The target is a putative pterin-4-alpha-carbinolamine dehydratase from Actinomycetota.

Target sequence: MYSQILTKNQLSQLVATLPDWHIRGGKLIREIEAPTYAIAITWVVAIADAAESLDHHPDIDIRWRTLRISLITHSTGCLTELDLDLARLIDTVLSTGA

Starting minibinder sequence: RSEREEEEIRRGVVEMHLPPADPERGTPFRLRFHRREDADPDDPAELEEFAAAADTLRAAFRRMARRQAERLAQ

Co-folded model of the target and the binder:
């Protein structure tokens, strides 16, 4: 078991390195609008494929072309280092999939 | 498509779930896909676009589930 629950101070410092993400309701949230419907779906598939290596997956809510991506470690009910790793992985996917 | 999948398309909300490979350490992938909120609910072209997108997502989830099952069977 290597998921570590993050303190508020640790989380605040680490989230400062993730400018597209914010903390809301104890979860790490990113909202992003794709240029087209087809691209939004492509992003979801790419994120799911990339996350397989971590076995740590997001909750994704898709409304039209807008993705709301929510990260939390459900087994703990808290944010862990894996959620930060996943956020960085998602950022990479979205930056290279345009 | 099954009768449940057709009902989801008519309602304009599709849900998909992929359990983790390791139920003790992993987290599931959860997806909710909503039809465009301001679309005419009876617009056949918009409904077909939503349904096609849902089919694409379901196919991708089935592929991921199959790959996960193959790895666990090793």
């Amino acid at each position: 078991m290597y998921s570590q629950i993050l303190t508020k101070n640790q989380l605040s410092q680490l989230v400062a390195t993730l400018p597209d993400w914010h903390i809301r309701g104890g979860k790490l949230i990113r909202e992003i609008e794709a240029p087209t419907y087809a691209i939004a779906i492509t992003w979801v598939v790419a994120i799911a494929d990339a996350a397989e290596s971590l076995d740590h997956h997001p909750d994704i809510d898709i409304r039209w072309r807008t993705l709301r991506i929510s990260l939390i470690t459900h087994s703990t009910g808290c944010l862990t280092e894996l959620d930060l790793d996943l956020a960085r992985l998602i950022d990479t996917v979205l930056s290279t999939g345009a | 498509r099954s009768e449940r999948e057709e009902e989801e398309i008519r309602r304009g909300v599709v849900e998909m779930h992929l359990p983790p490979a390791d139920p003790e350490r992993g987290t599931p992938f959860r997806l909710r896909f909503h039809r465009r909120e301001d679309a005419d609910p009876d617009d056949p072209a918009e409904l077909e676009e939503f349904a096609a997108a849902a089919d694409t997502l379901r196919a991708a989830f089935r592929r991921m589930a199959r790959r996960q099952a193959e790895r666990l069977a090793q």

All structures and effects on binding here are computational predictions, not measurements.

Round 1. The complex between the target and the binder bearing F33M/L57K is predicted to be much looser than with the starting design. Originally, F33 on the binder's second strand rests against target Y37, I41 and I62, while L57 on its second helix meets target I41 and V44. The mutant cannot be placed reliably on the target. Burying a charged lysine in this hydrophobic patch is a plausible cause, but the two mutations are not tested separately. The starting design remains the parent sequence.

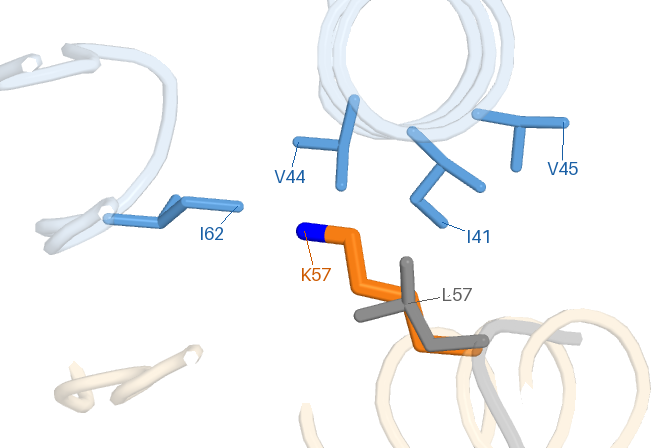
Binder L57K near target I41, V44, V45 and I62, with the old side chain in gray, the new one in orange and target residues in blue. Only one of the repeated predictions is pictured each time, with dashes for its possible hydrogen bonds; some don't hold up in repeat predictions, and the text doesn't count them.

Round 2. According to the prediction, A21R makes the binder no better or worse at holding the target. This loop position keeps its backbone hydrogen bond to target D55. The arginine also leans on that residue and adds a salt bridge and a hydrogen bond to target E52. Such polar contacts may only repay the cost of displacing water and ordering a long side chain. A21R is not kept.

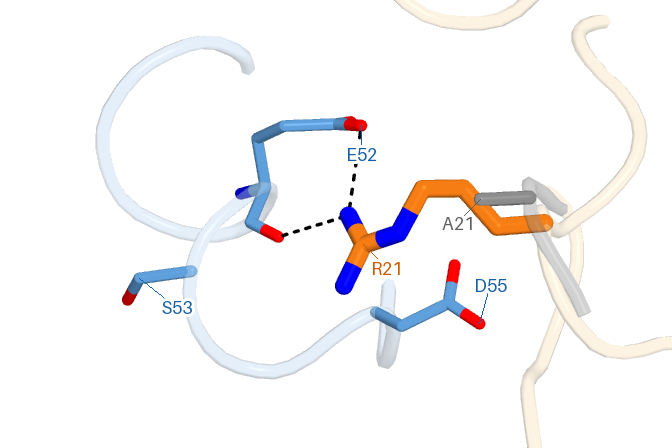
Binder A21R with target E52, S53 and D55.

Round 3. Relative to the parent sequence, T56I is expected to bind about the same. Threonine and isoleucine at this site on the second helix both touch target I41 and nothing else. The extra hydrophobic bulk apparently finds no new partner, and the parent sequence stands.

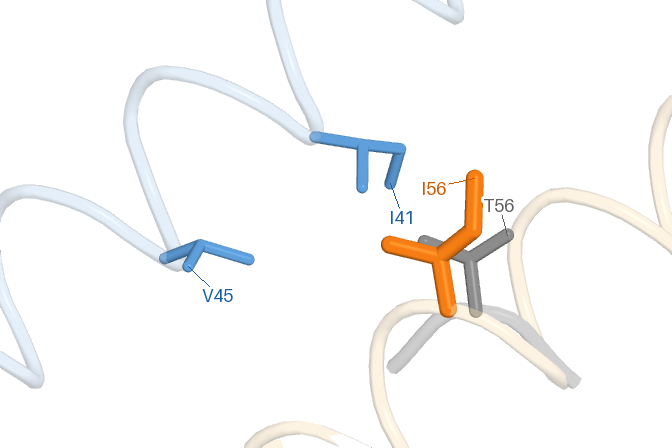
Binder T56I beside target I41 and V45.

Round 4. The A21W/F50I variant shows reduced predicted binding to the target. In the loop, tryptophan lies against target D55 and hydrogen-bonds to it, where alanine offered only a backbone bond. On the second helix, binder F50 grazes target Y37, whereas isoleucine has no consistent contact. Binder F33 also loses touch with target I41, suggesting disturbed hydrophobic packing. Either mutation could be responsible, and both are dropped.

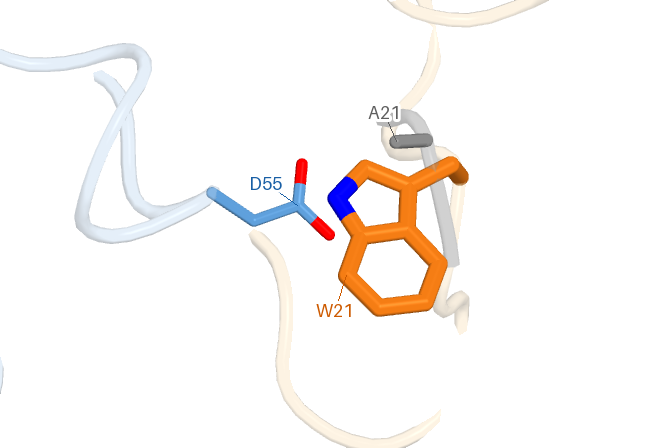
Binder A21W next to target D55.

Round 5. Mutation T27N | predicted affinity flag: up. The loop threonine already sits against target H56 and hydrogen-bonds to target D55 and H57. Asparagine keeps these partners, pairs backbone to backbone with H57 as well as D55, and adds hydrogen bonds to the main chain of target I72 and H74. Its amide can both donate and accept hydrogen bonds, which probably lets it tie the loop to a second segment of the target. T27N enters the parent sequence.

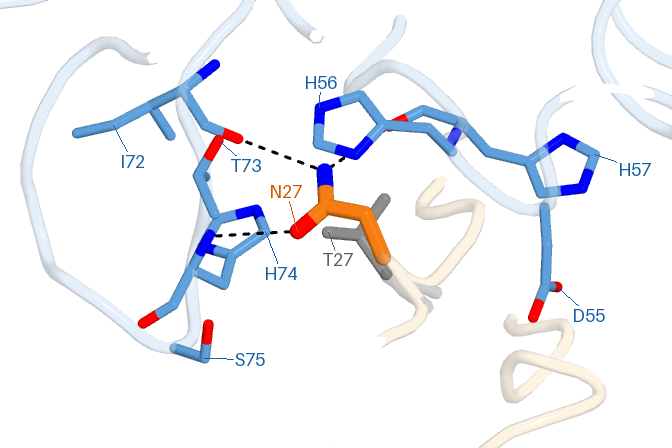
Binder T27N among target D55, H56, H57, I72 and H74.

Round 6. With L31F in the binder, the modelled complex is likely looser than with the parent sequence. Leucine on the second strand contacts target I60 and I62, but phenylalanine retains only I60. Elsewhere, binder E37 loses a salt bridge to target R63, although binder E49 picks up target W64. The rigid ring seems to fit less well than an aliphatic side chain against these isoleucines. Leucine stays.

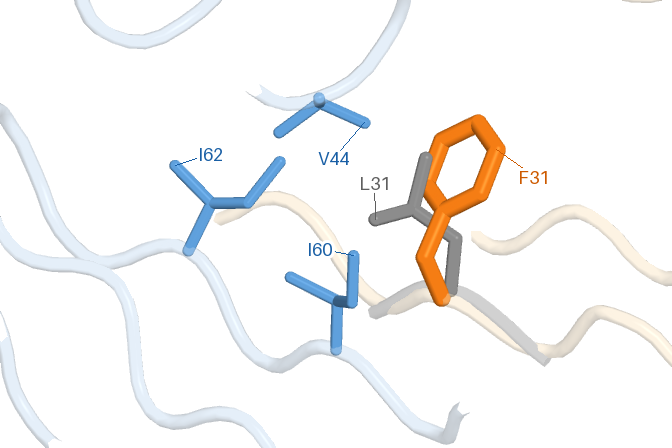
Binder L31F with target V44, I60 and I62.

Round 7. The prediction is that P28L makes the binder worse at holding the target. The loop proline lies against target H74, while leucine gives up that contact and only brushes target H57 and P58. Binder N27 now touches target H74, which apparently does not compensate. Proline restricts the backbone, so it may help shape this loop as well as supply a contact. P28L is discarded.

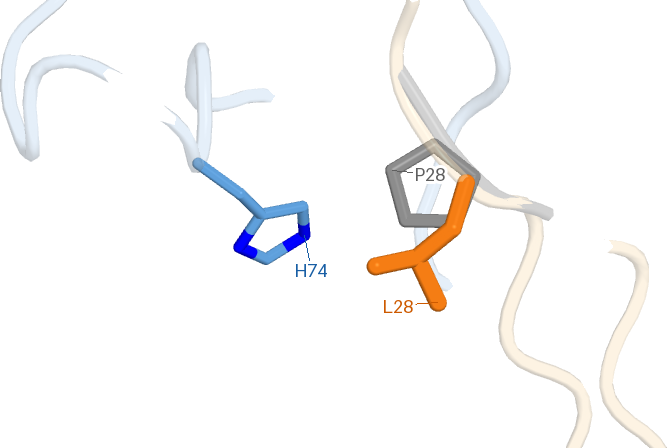
Binder P28L beside target H74.

Round 8. Compared with the parent sequence, T56R is predicted to bind better. Arginine preserves threonine's contact with target I41 and reaches from the binder helix to hydrogen-bond with target T42 and the backbone of target A38. Binder F29 and F50 gain contacts with target V44 and Y37, respectively, while binder L31 loses target I60. The likely advantage is an aliphatic stem that covers the hydrophobic surface, combined with a polar tip that isoleucine lacks in round 3. T56R is carried forward.

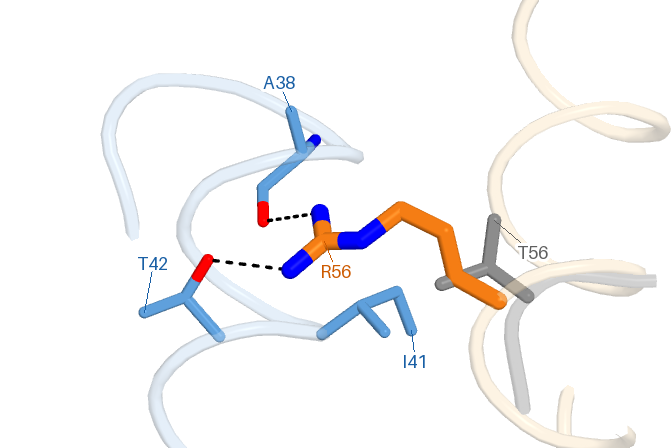
Binder T56R with target A38, I41 and T42.

Round 9. The R56L variant shows weaker computed binding to the target. Leucine cannot make arginine's hydrogen bonds to target A38 and T42, and it only skims target I41. Binder R36 and E46 also lose their hydrogen bonds to target Y37. Together with rounds 3 and 8, this suggests that the position rewards reach and hydrogen bonding more than hydrophobicity alone. The parent sequence keeps R56.

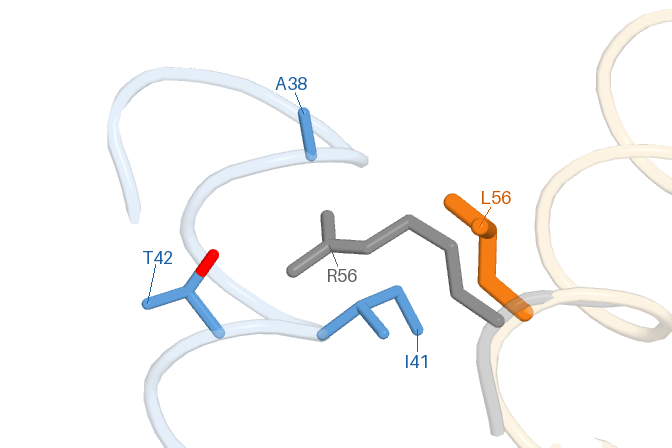
Binder R56L with target A38, I41 and T42.

Round 10. Mutations R30N/F33S | predicted affinity flag: up. Both lie on the binder's second strand. N30 keeps arginine's backbone pairing with target P58 and I60 and its contact with target D59, lets go of target H74, and adds a hydrogen bond to D59. Binder S33 touches only target I62, giving up the phenylalanine's contacts with target Y37 and I41. Among other shifts, binder L31 regains target I60, and binder H34 gains a hydrogen bond to target R63 while losing its backbone pairing with target W64. The shorter side chains may let the strand settle more comfortably, but neither mutation can be credited alone. Both join the parent sequence.

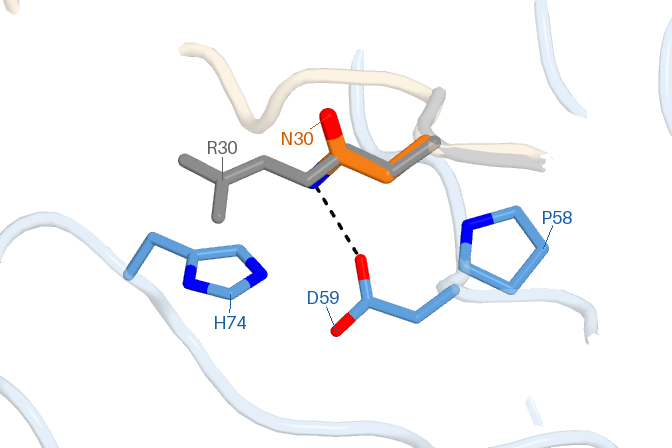
Binder R30N near target P58, D59 and H74.

Round 11. The binder bearing R36V is expected to form a looser complex than the parent sequence does. In the loop after the second strand, both arginine and valine contact target W64. However, binder H34 loses its hydrogen bond to target R63, and binder L57 loses contact with target I62. A long, positively charged side chain may suit the tryptophan ring better than a short nonpolar one. R36V is set aside.

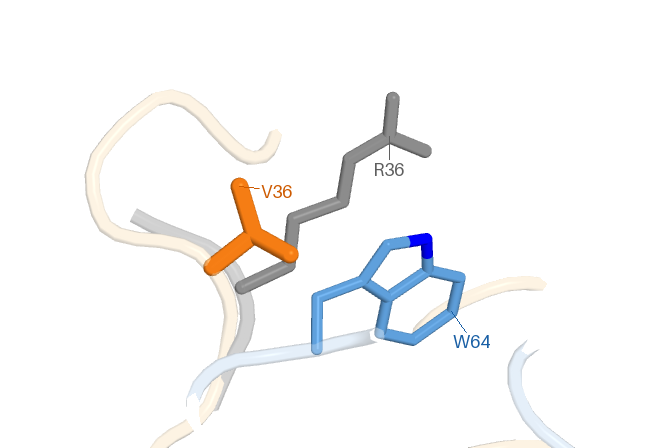
Binder R36V against target W64.

Round 12. As modelled, R36P leaves the binder worse at holding the target. Proline still touches target W64 and nothing changes elsewhere, so the contacts do not explain the decline. Like valine, it lacks arginine's length and charge, which fits the reading of round 11 without proving it. Arginine is retained.

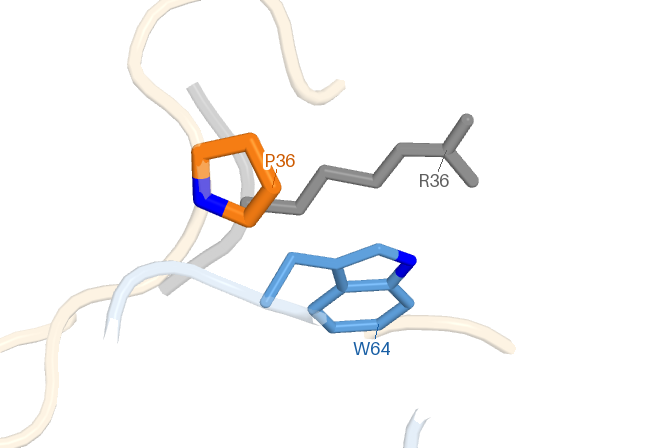
Binder R36P against target W64.

Round 13. Relative to the parent sequence, L31V is predicted to bind about equally well. The smaller strand residue keeps target I62 but no longer reaches target I60, and binder M64 loses contact with target E52. Set beside round 6, this suggests that the site tolerates a smaller aliphatic group more readily than a larger aromatic one. The parent sequence is unchanged.

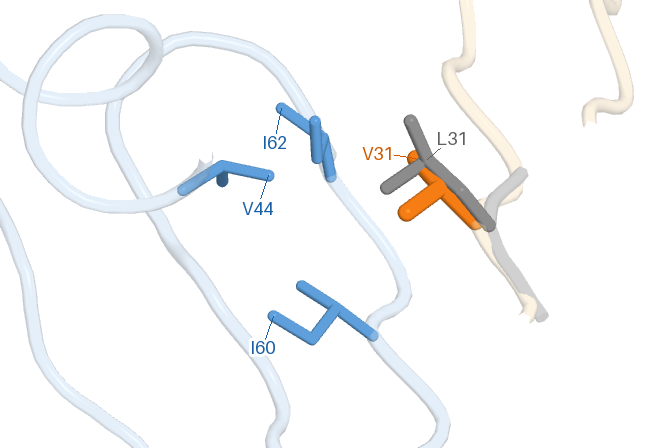
Binder L31V with target V44, I60 and I62.

Round 14. The N27S variant shows reduced predicted binding. Serine maintains the loop's backbone pairing with target D55 and H57 and the bond to the main chain of target I72. It also hydrogen-bonds to target H74, but asparagine's side-chain bonds to the backbones of target H57 and H74 are gone. New salt bridges from binder R63 and R71 to target D49 and E52, respectively, do not make up the difference. A short hydroxyl probably cannot span this site as the amide does, and N27S is dropped.

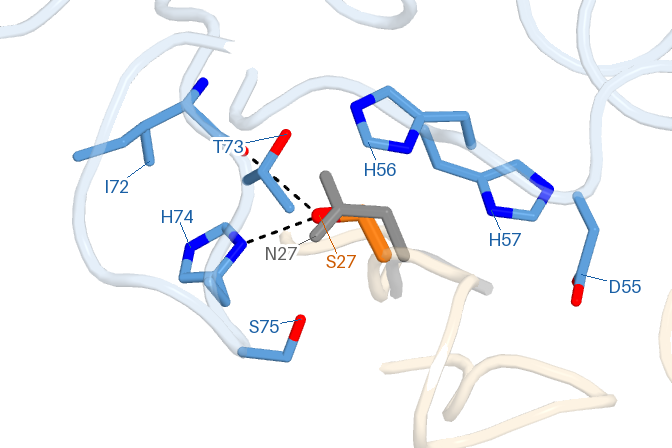
Binder N27S among target D55, H56, H57, I72 and H74.

Round 15. Mutation M64L | predicted affinity flag: flat. Methionine on the second helix contacts target A48 and E52, whereas leucine reaches only A48. The same two salt bridges seen in round 14 appear, again with no net gain. Either hydrophobic side chain seems adequate to cover the small target alanine. Methionine remains in the parent sequence.

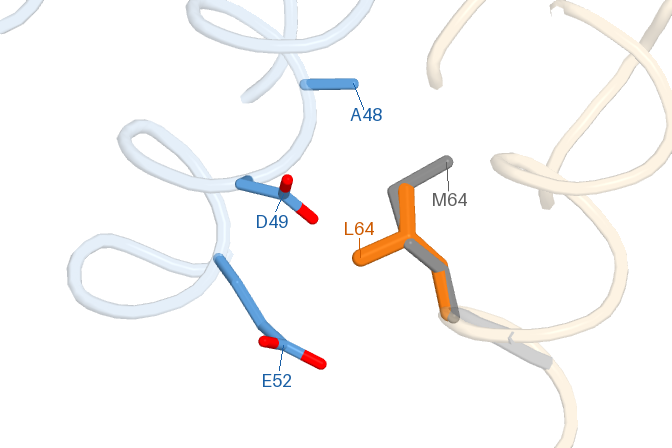
Binder M64L near target A48, D49 and E52.

Round 16. The complex with the binder bearing N27Q is predicted to be looser than with the parent sequence. Glutamine reproduces asparagine's hydrogen bonds and also presses against target H74. Binder P28 loses its own contact with that histidine and binder L57 loses target I62, though other contacts appear, including binder L31 with target V44. The contacts give no clear explanation, but the extra methylene may crowd the loop or cost more to hold in place. N27Q is not kept.

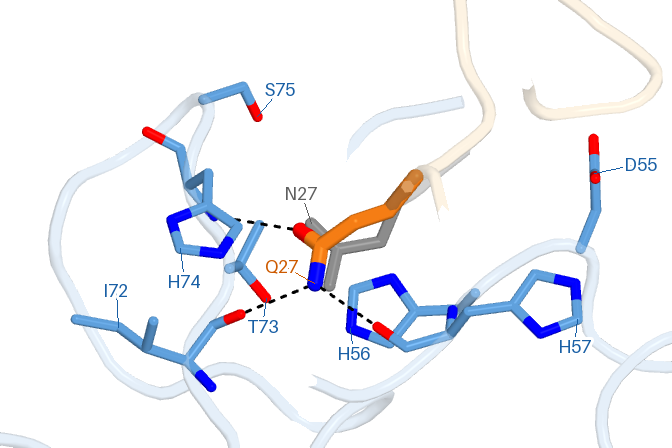
Binder N27Q among target D55, H56, H57, I72 and H74.

The best design is the parent sequence established in round 10. It carries T27N/R30N/F33S/T56R and is predicted to bind far better than the starting design, with a confidently modelled interface.

Final sequence: RSEREEEEIRRGVVEMHLPPADPERGNPFNLRSHRREDADPDDPAELEEFAAAADRLRAAFRRMARRQAERLAQ

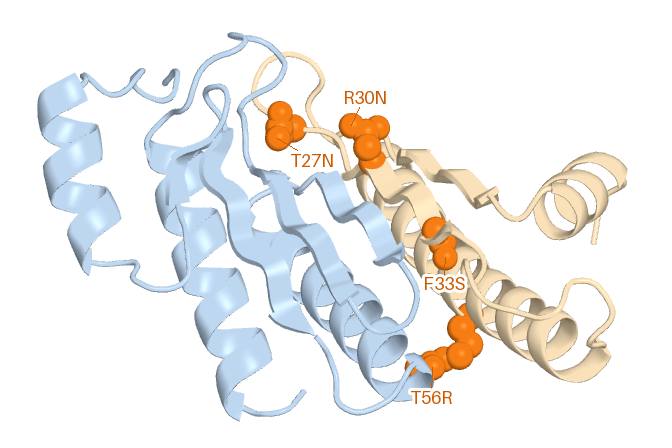
The whole final complex, with the target in pale blue, the binder in pale orange and the side chains that differ from the start as orange spheres.

The predictions favor a binder whose strand, at positions 30 to 34, pairs backbone to backbone with target P58, I60 and I62. Alongside that pairing, binder F29 covers target A48, H57, P58 and I60, and binder position 31 suits leucine or valine. Binder N30 and S33 are favored as a pair, so a large hydrophobic residue at 33 is not essential. In the flanking binder loops, asparagine is preferred at 27, where it links the backbones of target H57, I72 and H74, along with proline at 28 against target H74 and arginine at 36 against target W64.

On the binder's second helix, nonpolar A53, L57, A60 and M64 cover the target surface formed by Y37, I41, V44, V45 and A48, with leucine an acceptable replacement for the methionine. Arginine is favored at binder position 56, where it reaches past target I41 to A38 and T42, and binder R67 pairs with the acidic target residues D49 and E52.

The predictions disfavor serine, threonine or glutamine at binder position 27, leucine at 28 or 56, phenylalanine at 31, and valine or proline at 36. They also disfavor A21W/F50I and, most strongly, F33M/L57K, which puts a charge at a position facing the hydrophobic patch. Extra salt bridges to target D49 or E52 bring no predicted gain in the variants that form them. The favored changes keep the strand paired and add well-placed hydrogen bonds, often to the target's backbone.